Scientist: This site on a nuclear transport factor 2 family protein from Pseudomonadota mixes greasy side chains with polar groups across a helix, strands and loops. How does a minibinder cover the former without stranding the latter?

The target: MSVEQNTAAEVKRTIERLIQAATTFDLDALEQIYHDDLKVFMIDNQGQTLVADKTVINAMFQSKRDNKEPALNTWADIHNIDASQDKAHVLISRKAKFLALEQLYILSIDLIKTGENWQVLREVISPRPHLEQAA

The starting binder, our current lead: DERFLRRFRREMRRARSREDALRLLFRFSDRLKRRASASGGEDAENLVFPILRFMMRIFQRVARRIERRSARRDARPDRSD

A model of the two together, with the target as the first chain:
């Protein structure tokens, strides 16, 4: 397995840990996976954006945990991983109730490697229409 | 509605720490999301997103104000009362 294949596998494992932590509101795991400079951009179907930093995102997960919300849907479909030695991009689809309704979203995720660990530096989250047609 | 947002603005103006402002933000946003989910329909997200965006902007202004006030106290220790 090449260095690029090993790096992509590390990034994939980080994304899998992120999904597990985010869907179960595991605040300790999220603290380690999210970079301190994290920014999350959520875009609606009219192009308006909402931007949250790490402290807002942590407070959101804390609120979900305090309210005893059910775990989020774990369904995910990784479309692409582009990884170098210290930077990565992941394109992924998820089904999740991020706001009021469970929807299909596409996420563009930027990661940076800090020491031995990959951390999420940026997410862009957009609704994705449900495609009825299978291949 | 208008009464909901007026109350949110009022309480956020009184927030004295970033932690308190965050608690207020999510207390109100959780109420908003629950009300939208209870009314159902595909339009729930279209109703919720603009209101959350507006609430986030108010929070960010308040958080910057709190941060600036703390920075001024730290820069002037002889005037820290």
């Amino acid at each position: 397995m090449s260095v690029e294949q090993n790096t992509a596998a590390e990034v994939k494992r980080t994304i899998e840990r992120l999904i597990q932590a985010a869907t179960t509101f595991d605040l300790d795991a999220l603290e380690q996976i999210y970079h301190d400079d994290l920014k999350v951009f959520m875009i609606d179907n009219q192009g308006q954006t909402l931007v949250a930093d790490k402290t807002v995102i942590n407070a959101m997960f804390q609120s979900k945990r305090d309210n005893k919300e059910p775990a989020l849907n774990t369904w995910a479909d990784i479309h692409n991983i582009d990884a170098s030695q210290d930077k990565a991009h992941v394109l992924i689809s998820r089904k999740a109730k991020f706001l009021a309704l469970e929807q299909l979203y596409i996420l563009s995720i930027d990661l940076i490697k800090t020491g031995e660990n990959w951390q999420v530096l940026r997410e862009v989250i957009s609704p994705r229409p449900h495609l009825e047609q299978a291949a | 509605d208008e009464r909901f947002l007026r109350r949110f603005r009022r309480e956020m103006r009184r927030a004295r720490s970033r932690e308190d402002a965050l608690r207020l933000l999510f207390r109100f946003s959780d109420r908003l999301k629950r009300r939208a989910s209870a009314s159902g329909g595909e339009d729930a997200e279209n109703l919720v997103f603009p209101i959350l965006r507006f609430m986030m902007r108010i929070f960010q202004r308040v958080a910057r104000r709190i941060e600036r006030r703390s920075a001024r106290r730290d820069a002037r220790p002889d005037r820290s009362d």

Colleague: We can examine that substitution by substitution. All structures and binding effects here are computed and would need experimental confirmation.

Scientist: Binder Leu22, in helix 2, rests on target Val56 and Ala59. If we change Leu22 to Glu, do we lose affinity?

Colleague: Yes, predicted affinity falls. Glu hydrogen-bonds to target Thr55 but leaves Val56, probably a poor trade on a nonpolar patch.

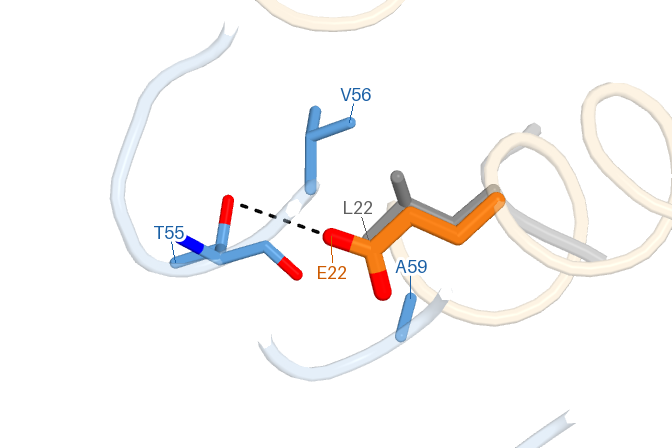
Binder Leu22 to Glu beside target Thr55, Val56 and Ala59, with the old side chain gray, the new one orange and target residues blue. Here and below, any dashes link polar atoms that lie close in one sampled model; the description keeps to bonds found in a majority of the models.

Scientist: Binder Glu45, in helix 3, lies along target Leu99, Ala100 and Leu101, hydrogen-bonding to that loop's backbone and Gln103. Describe the effect of Glu45 to Ala.

Colleague: Predicted affinity holds steady. Ala touches only Leu101, but binder Lys33 and Val48 gain contacts with the loop, perhaps compensating.

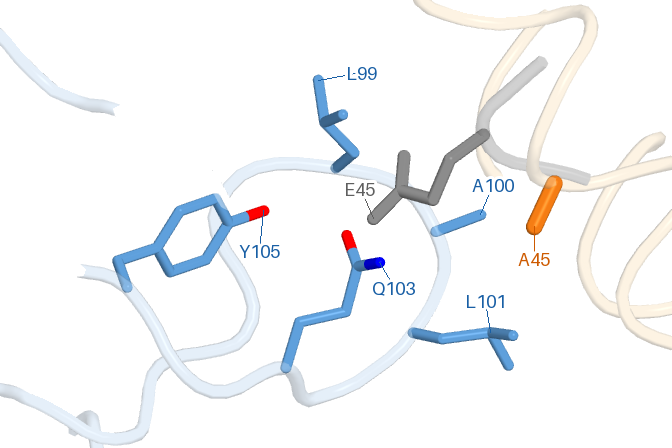
Binder Glu45 to Ala near target Leu99, Ala100, Leu101 and Gln103.

Scientist: Binder Phe49, in helix 3, nestles against target Met42, Ile43, Asp44, Gln48, Thr49 and Leu50. Predict the consequence of Phe49 to Tyr.

Colleague: Probably much weaker engagement. Tyr hydrogen-bonds to the target backbone but loses Ile43 and Thr49. Burying its hydroxyl may cost more than those bonds repay.

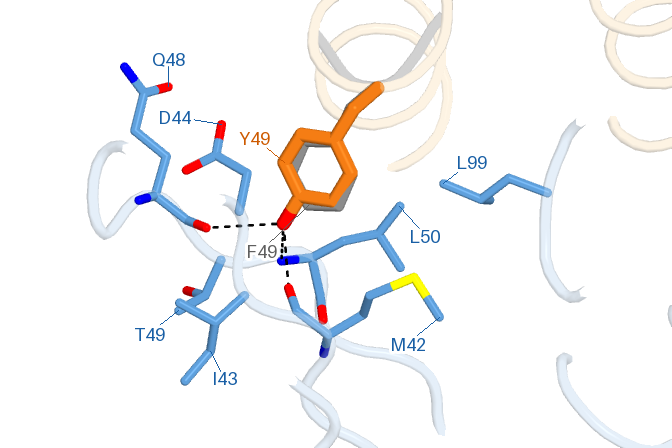
Binder Phe49 to Tyr among target Met42, Asp44, Gln48 and Leu50.

Scientist: Binder Lys33 touches target Leu99, and binder Val48 grazes target Ala100. Would Lys33 to Phe with Val48 to Tyr outcompete the current lead?

Colleague: No, it is predicted to lose badly. Both rings reach target Phe98, but binder Arg18 and Asp30 lose hydrogen bonds to the target helix. The bulk may shift helix 2, though neither substitution can be singled out.

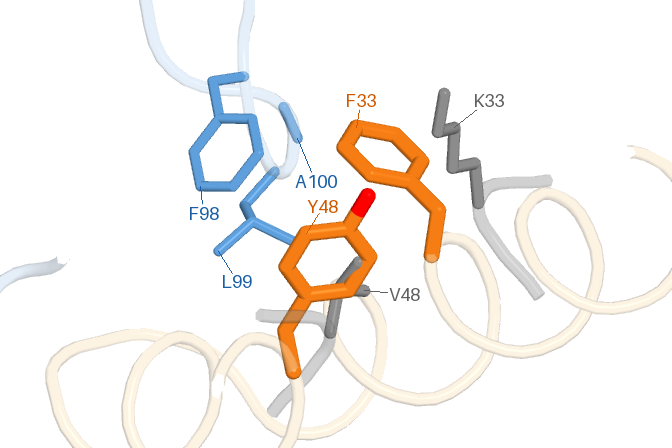
Binder Lys33 to Phe and Val48 to Tyr beside target Phe98, Leu99 and Ala100.

Scientist: Binder Leu52, in helix 3, just brushes target Leu50 and Leu99. If we change Leu52 to Trp, do we lose affinity?

Colleague: Yes, predicted affinity falls sharply. Trp leans on Leu99, while binder Asp30, Ser37 and Glu45 lose hydrogen bonds, suggesting that the ring crowds the interface.

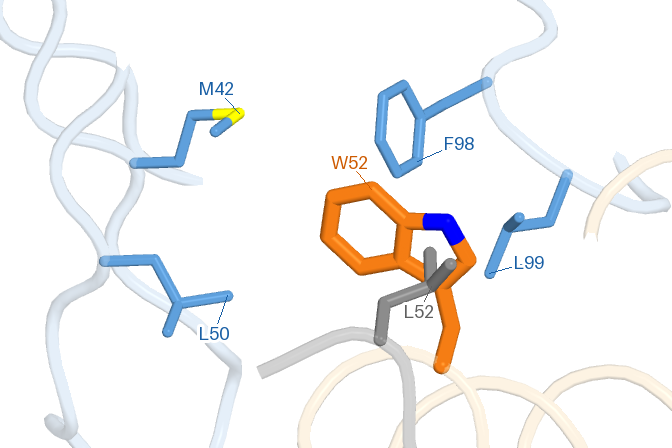
Binder Leu52 to Trp near target Met42, Leu50, Phe98 and Leu99.

Scientist: Binder Asp30 hydrogen-bonds to target Ser63 and Asn67, near the like-charged Glu69. Describe the effect of Asp30 to Glu with Leu52 to Arg.

Colleague: Predicted affinity drops steeply, and no reliable binding arrangement emerges. This trial alone cannot apportion the blame.

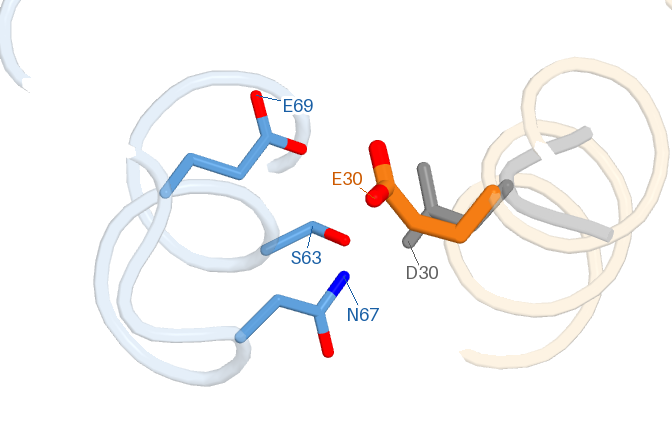
Binder Asp30 to Glu, overlaid on the earlier pose, near target Ser63, Asn67 and Glu69.

Scientist: Back at the target strands, predict the consequence of binder Phe49 to Thr.

Colleague: Probably far weaker engagement. The binder sits differently, and Thr makes no lasting contact. It seems too small to replace the ring.

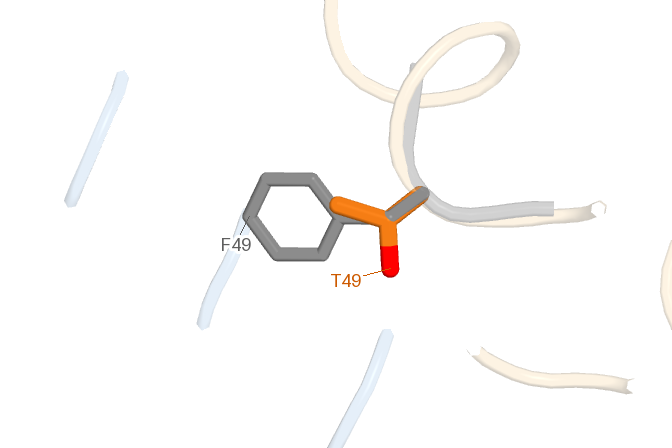
Binder Phe49 to Thr, with the old binder overlaid on the new pose.

Scientist: Would binder Glu45 to Gln, at the target loop, outcompete the current lead?

Colleague: Plausibly not; they look evenly matched in the predictions. Gln keeps Glu's contacts, so the charge appears dispensable.

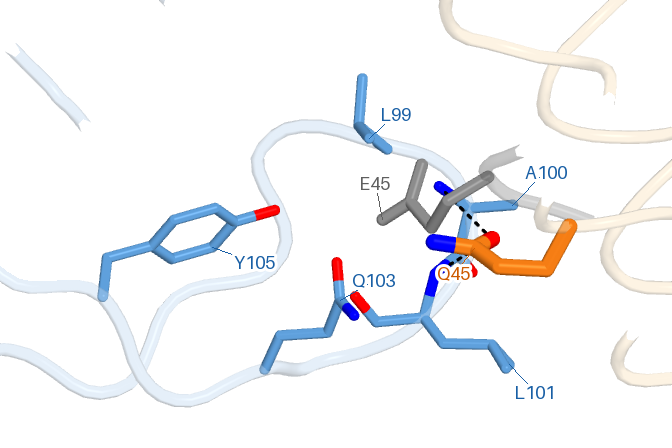
Binder Glu45 to Gln near target Leu99, Ala100, Leu101 and Gln103.

Scientist: If we change binder Phe49 to Ser, against those same strands, do we lose affinity?

Colleague: Yes, heavily, by prediction, and the binder's placement becomes uncertain. Like Thr, Ser presumably leaves target Met42 and Leu50 uncovered.

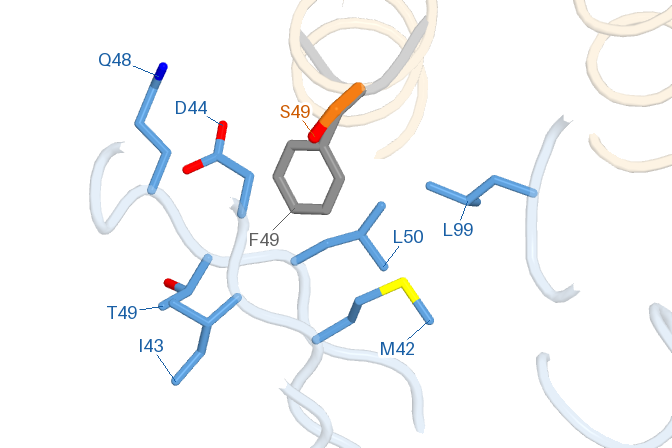
Binder Phe49 to Ser, overlaid on the earlier pose, near target Met42, Asp44 and Leu50.

Scientist: Binder Arg34, in helix 2, has no consistent target partner. Describe the effect of Arg34 to Gln.

Colleague: Predicted affinity is essentially unchanged. Gln finds no partner either, so little seems at stake.

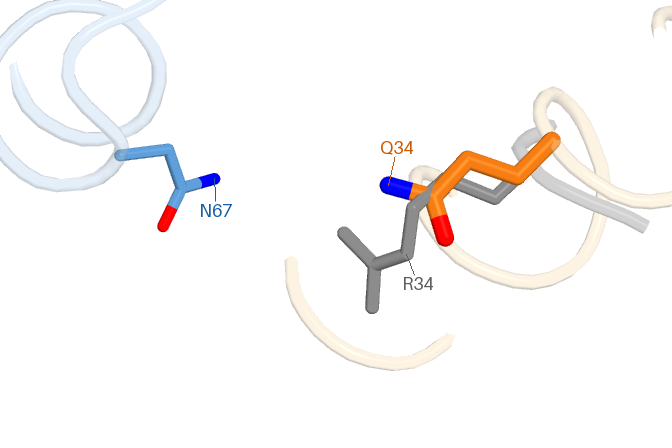
Binder Arg34 to Gln near target Asn67.

Scientist: Binder Arg18 forms a salt bridge with target Asp53 and a hydrogen bond with Thr55. Binder Glu42, in a loop, skims target Leu101. Predict the consequence of Arg18 to Ser with Glu42 to Arg.

Colleague: Probably much weaker engagement, with no trustworthy model of the complex. Losing the positive charge near Asp53 could matter, but so could the loop's charge reversal.

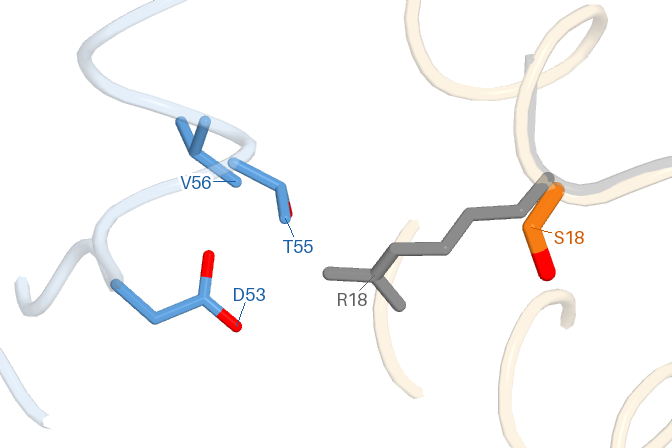
Binder Arg18 to Ser, overlaid on the earlier pose, near target Asp53, Thr55 and Val56.

Scientist: Would binder Leu52 to Arg alone outcompete the current lead?

Colleague: No, it is expected to lose by a wide margin, again without a dependable pose. A long, charged side chain probably fits poorly between target Leu50 and Leu99. This could suffice to explain the earlier pair, leaving Asp30 to Glu unresolved.

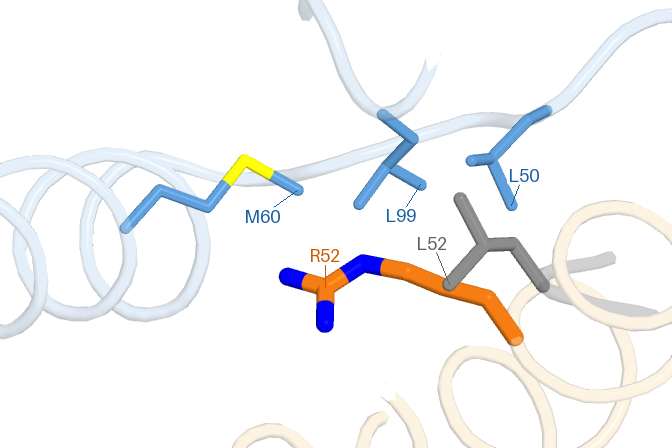
Binder Leu52 to Arg near target Leu50, Met60 and Leu99.

Scientist: Binder Met12, in helix 1, makes no regular target contact. If we change Met12 to Ile, do we lose affinity?

Colleague: No, predicted affinity is kept. Ile likewise stays clear of the target.

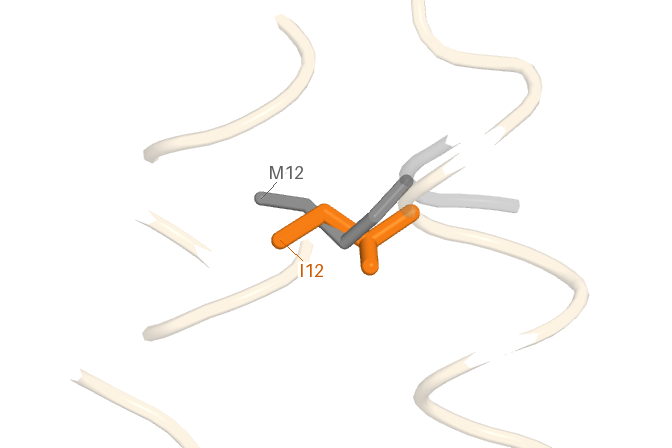
Binder Met12 to Ile, with no target residue close by.

Scientist: Binder Ser37 hydrogen-bonds to the backbone of target Ala100. Describe the effect of Ser37 to Val with Phe49 to Met.

Colleague: Predicted affinity stays about level. Val rests against Ala100, and Met reaches target Met42, Asp44, Leu50 and Leu99. A sizeable nonpolar chain can apparently stand in for the ring, although Val might offset a loss.

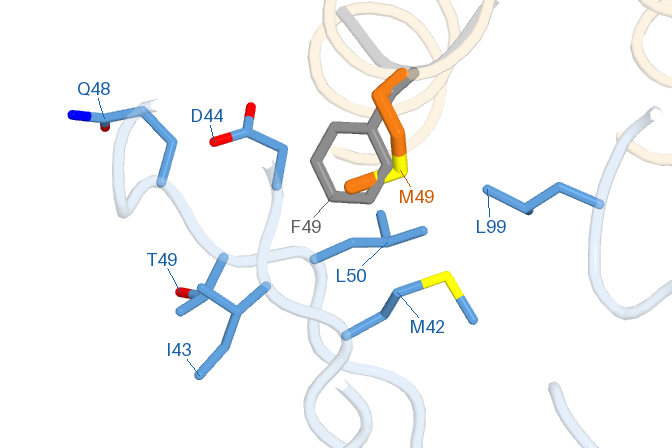
Binder Phe49 to Met among target Met42, Asp44, Leu50 and Leu99.

Scientist: At the target loop again, predict the consequence of binder Glu45 to Asn.

Colleague: Probably stronger engagement, and this becomes the current lead. Asn keeps the hydrogen bonds to target Ala100, Leu101 and Gln103, while binder Ser37 now nestles against Ala100. Since Gln and Ala made little difference, the advantage may be making those bonds with a shorter chain.

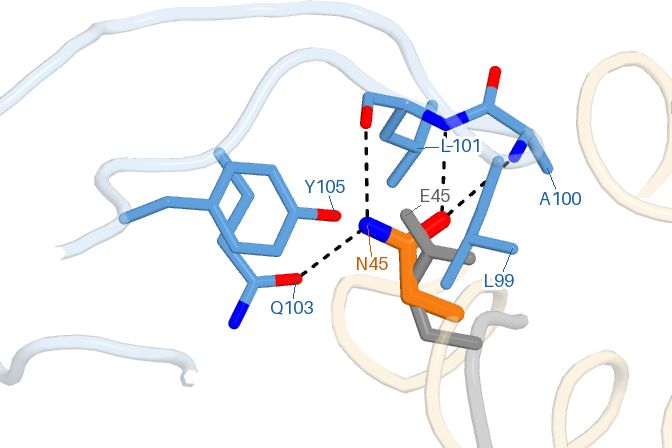
Binder Glu45 to Asn near target Leu99, Ala100, Leu101 and Gln103.

Scientist: Binder Arg53 hydrogen-bonds to target Gln48 and the Thr49 backbone. Would Arg53 to Met with Arg18 to Gln outcompete the current lead, which now carries Asn45?

Colleague: No, it plausibly loses by far, and its position on the target is unresolved. Met cannot make those side-chain hydrogen bonds, and Gln cannot form a salt bridge with target Asp53. Either loss might be responsible.

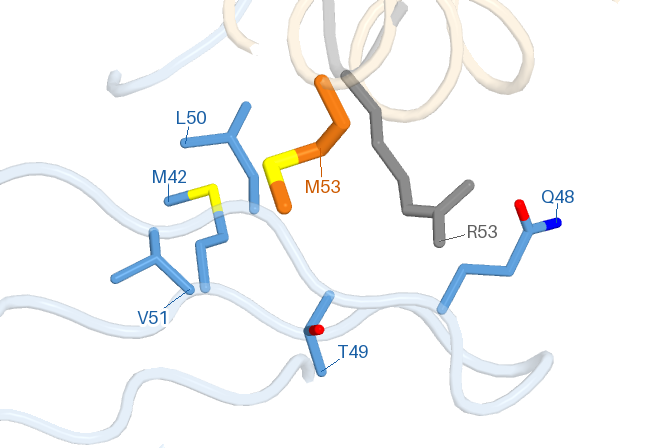
Binder Arg53 to Met, overlaid on the earlier pose, near target Gln48, Thr49 and Leu50.

Scientist: Binder Phe26, in helix 2, covers target Val56, Ala59, Met60 and Ser63. If we combine Phe26 to Ile with Arg18 to Lys, do we lose affinity?

Colleague: No, we are predicted to gain it, and both substitutions are carried forward. Lys has no persistent contact, so the salt bridge is not essential here. Ile retains Ala59 and Met60, while binder Leu25 reaches target Val56 and binder Leu52 settles against target Leu50. The smaller side chain may allow a closer fit, but neither substitution is tested alone.

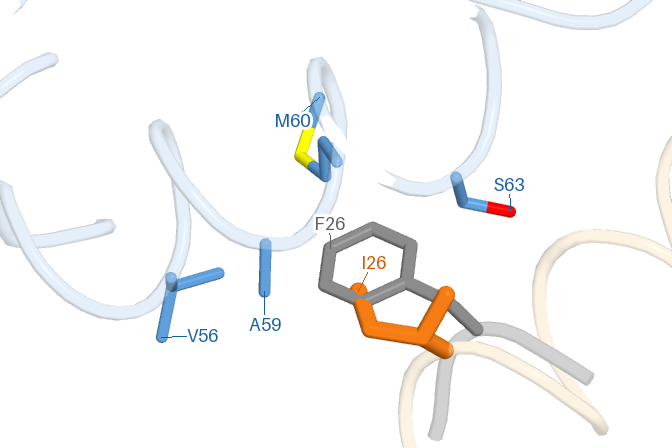
Binder Phe26 to Ile beside target Val56, Ala59, Met60 and Ser63.

Scientist: Which design is best overall?

Colleague: That one, combining Arg18 to Lys, Phe26 to Ile and Glu45 to Asn. It is predicted to bind far better than the start, with a confidently modelled interface.

Its sequence: DERFLRRFRREMRRARSKEDALRLLIRFSDRLKRRASASGGEDANNLVFPILRFMMRIFQRVARRIERRSARRDARPDRSD

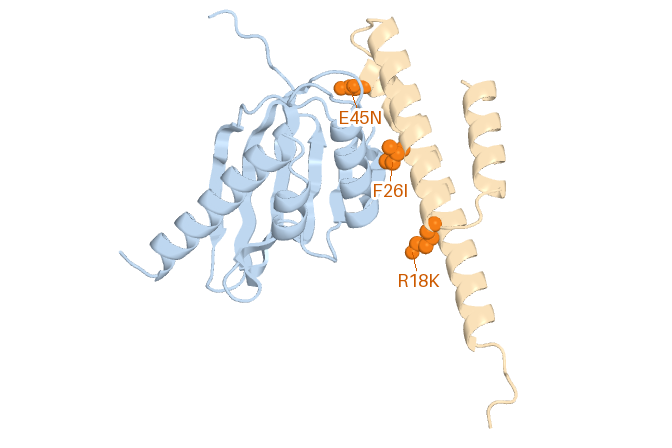
The final complex, with the target pale blue, the binder pale orange and side chains differing from the start as orange spheres.

Scientist: So what does this target want from a binder?

Colleague: The predictions favor a large nonpolar side chain at binder position 49, Phe or possibly Met, against target Met42 and Leu50, with Leu52 alongside. Binder Leu22, Leu25, Ile26, Met56 and Phe59 cover the target helix around Val56, Ala59 and Met60.

Among polar groups, they favor a short amide at binder position 45, bonding to the target loop's backbone and Gln103. Binder Asp30 pairs with target Ser63, and binder Arg53 with target Gln48 and Thr49, though neither is tested alone. A positive charge at binder position 18 may help, but that is unproven.

On the binder, they argue against Glu at 22, Tyr or small polar residues at 49, Trp or Arg at 52, and aromatic rings at 33 and 48 together.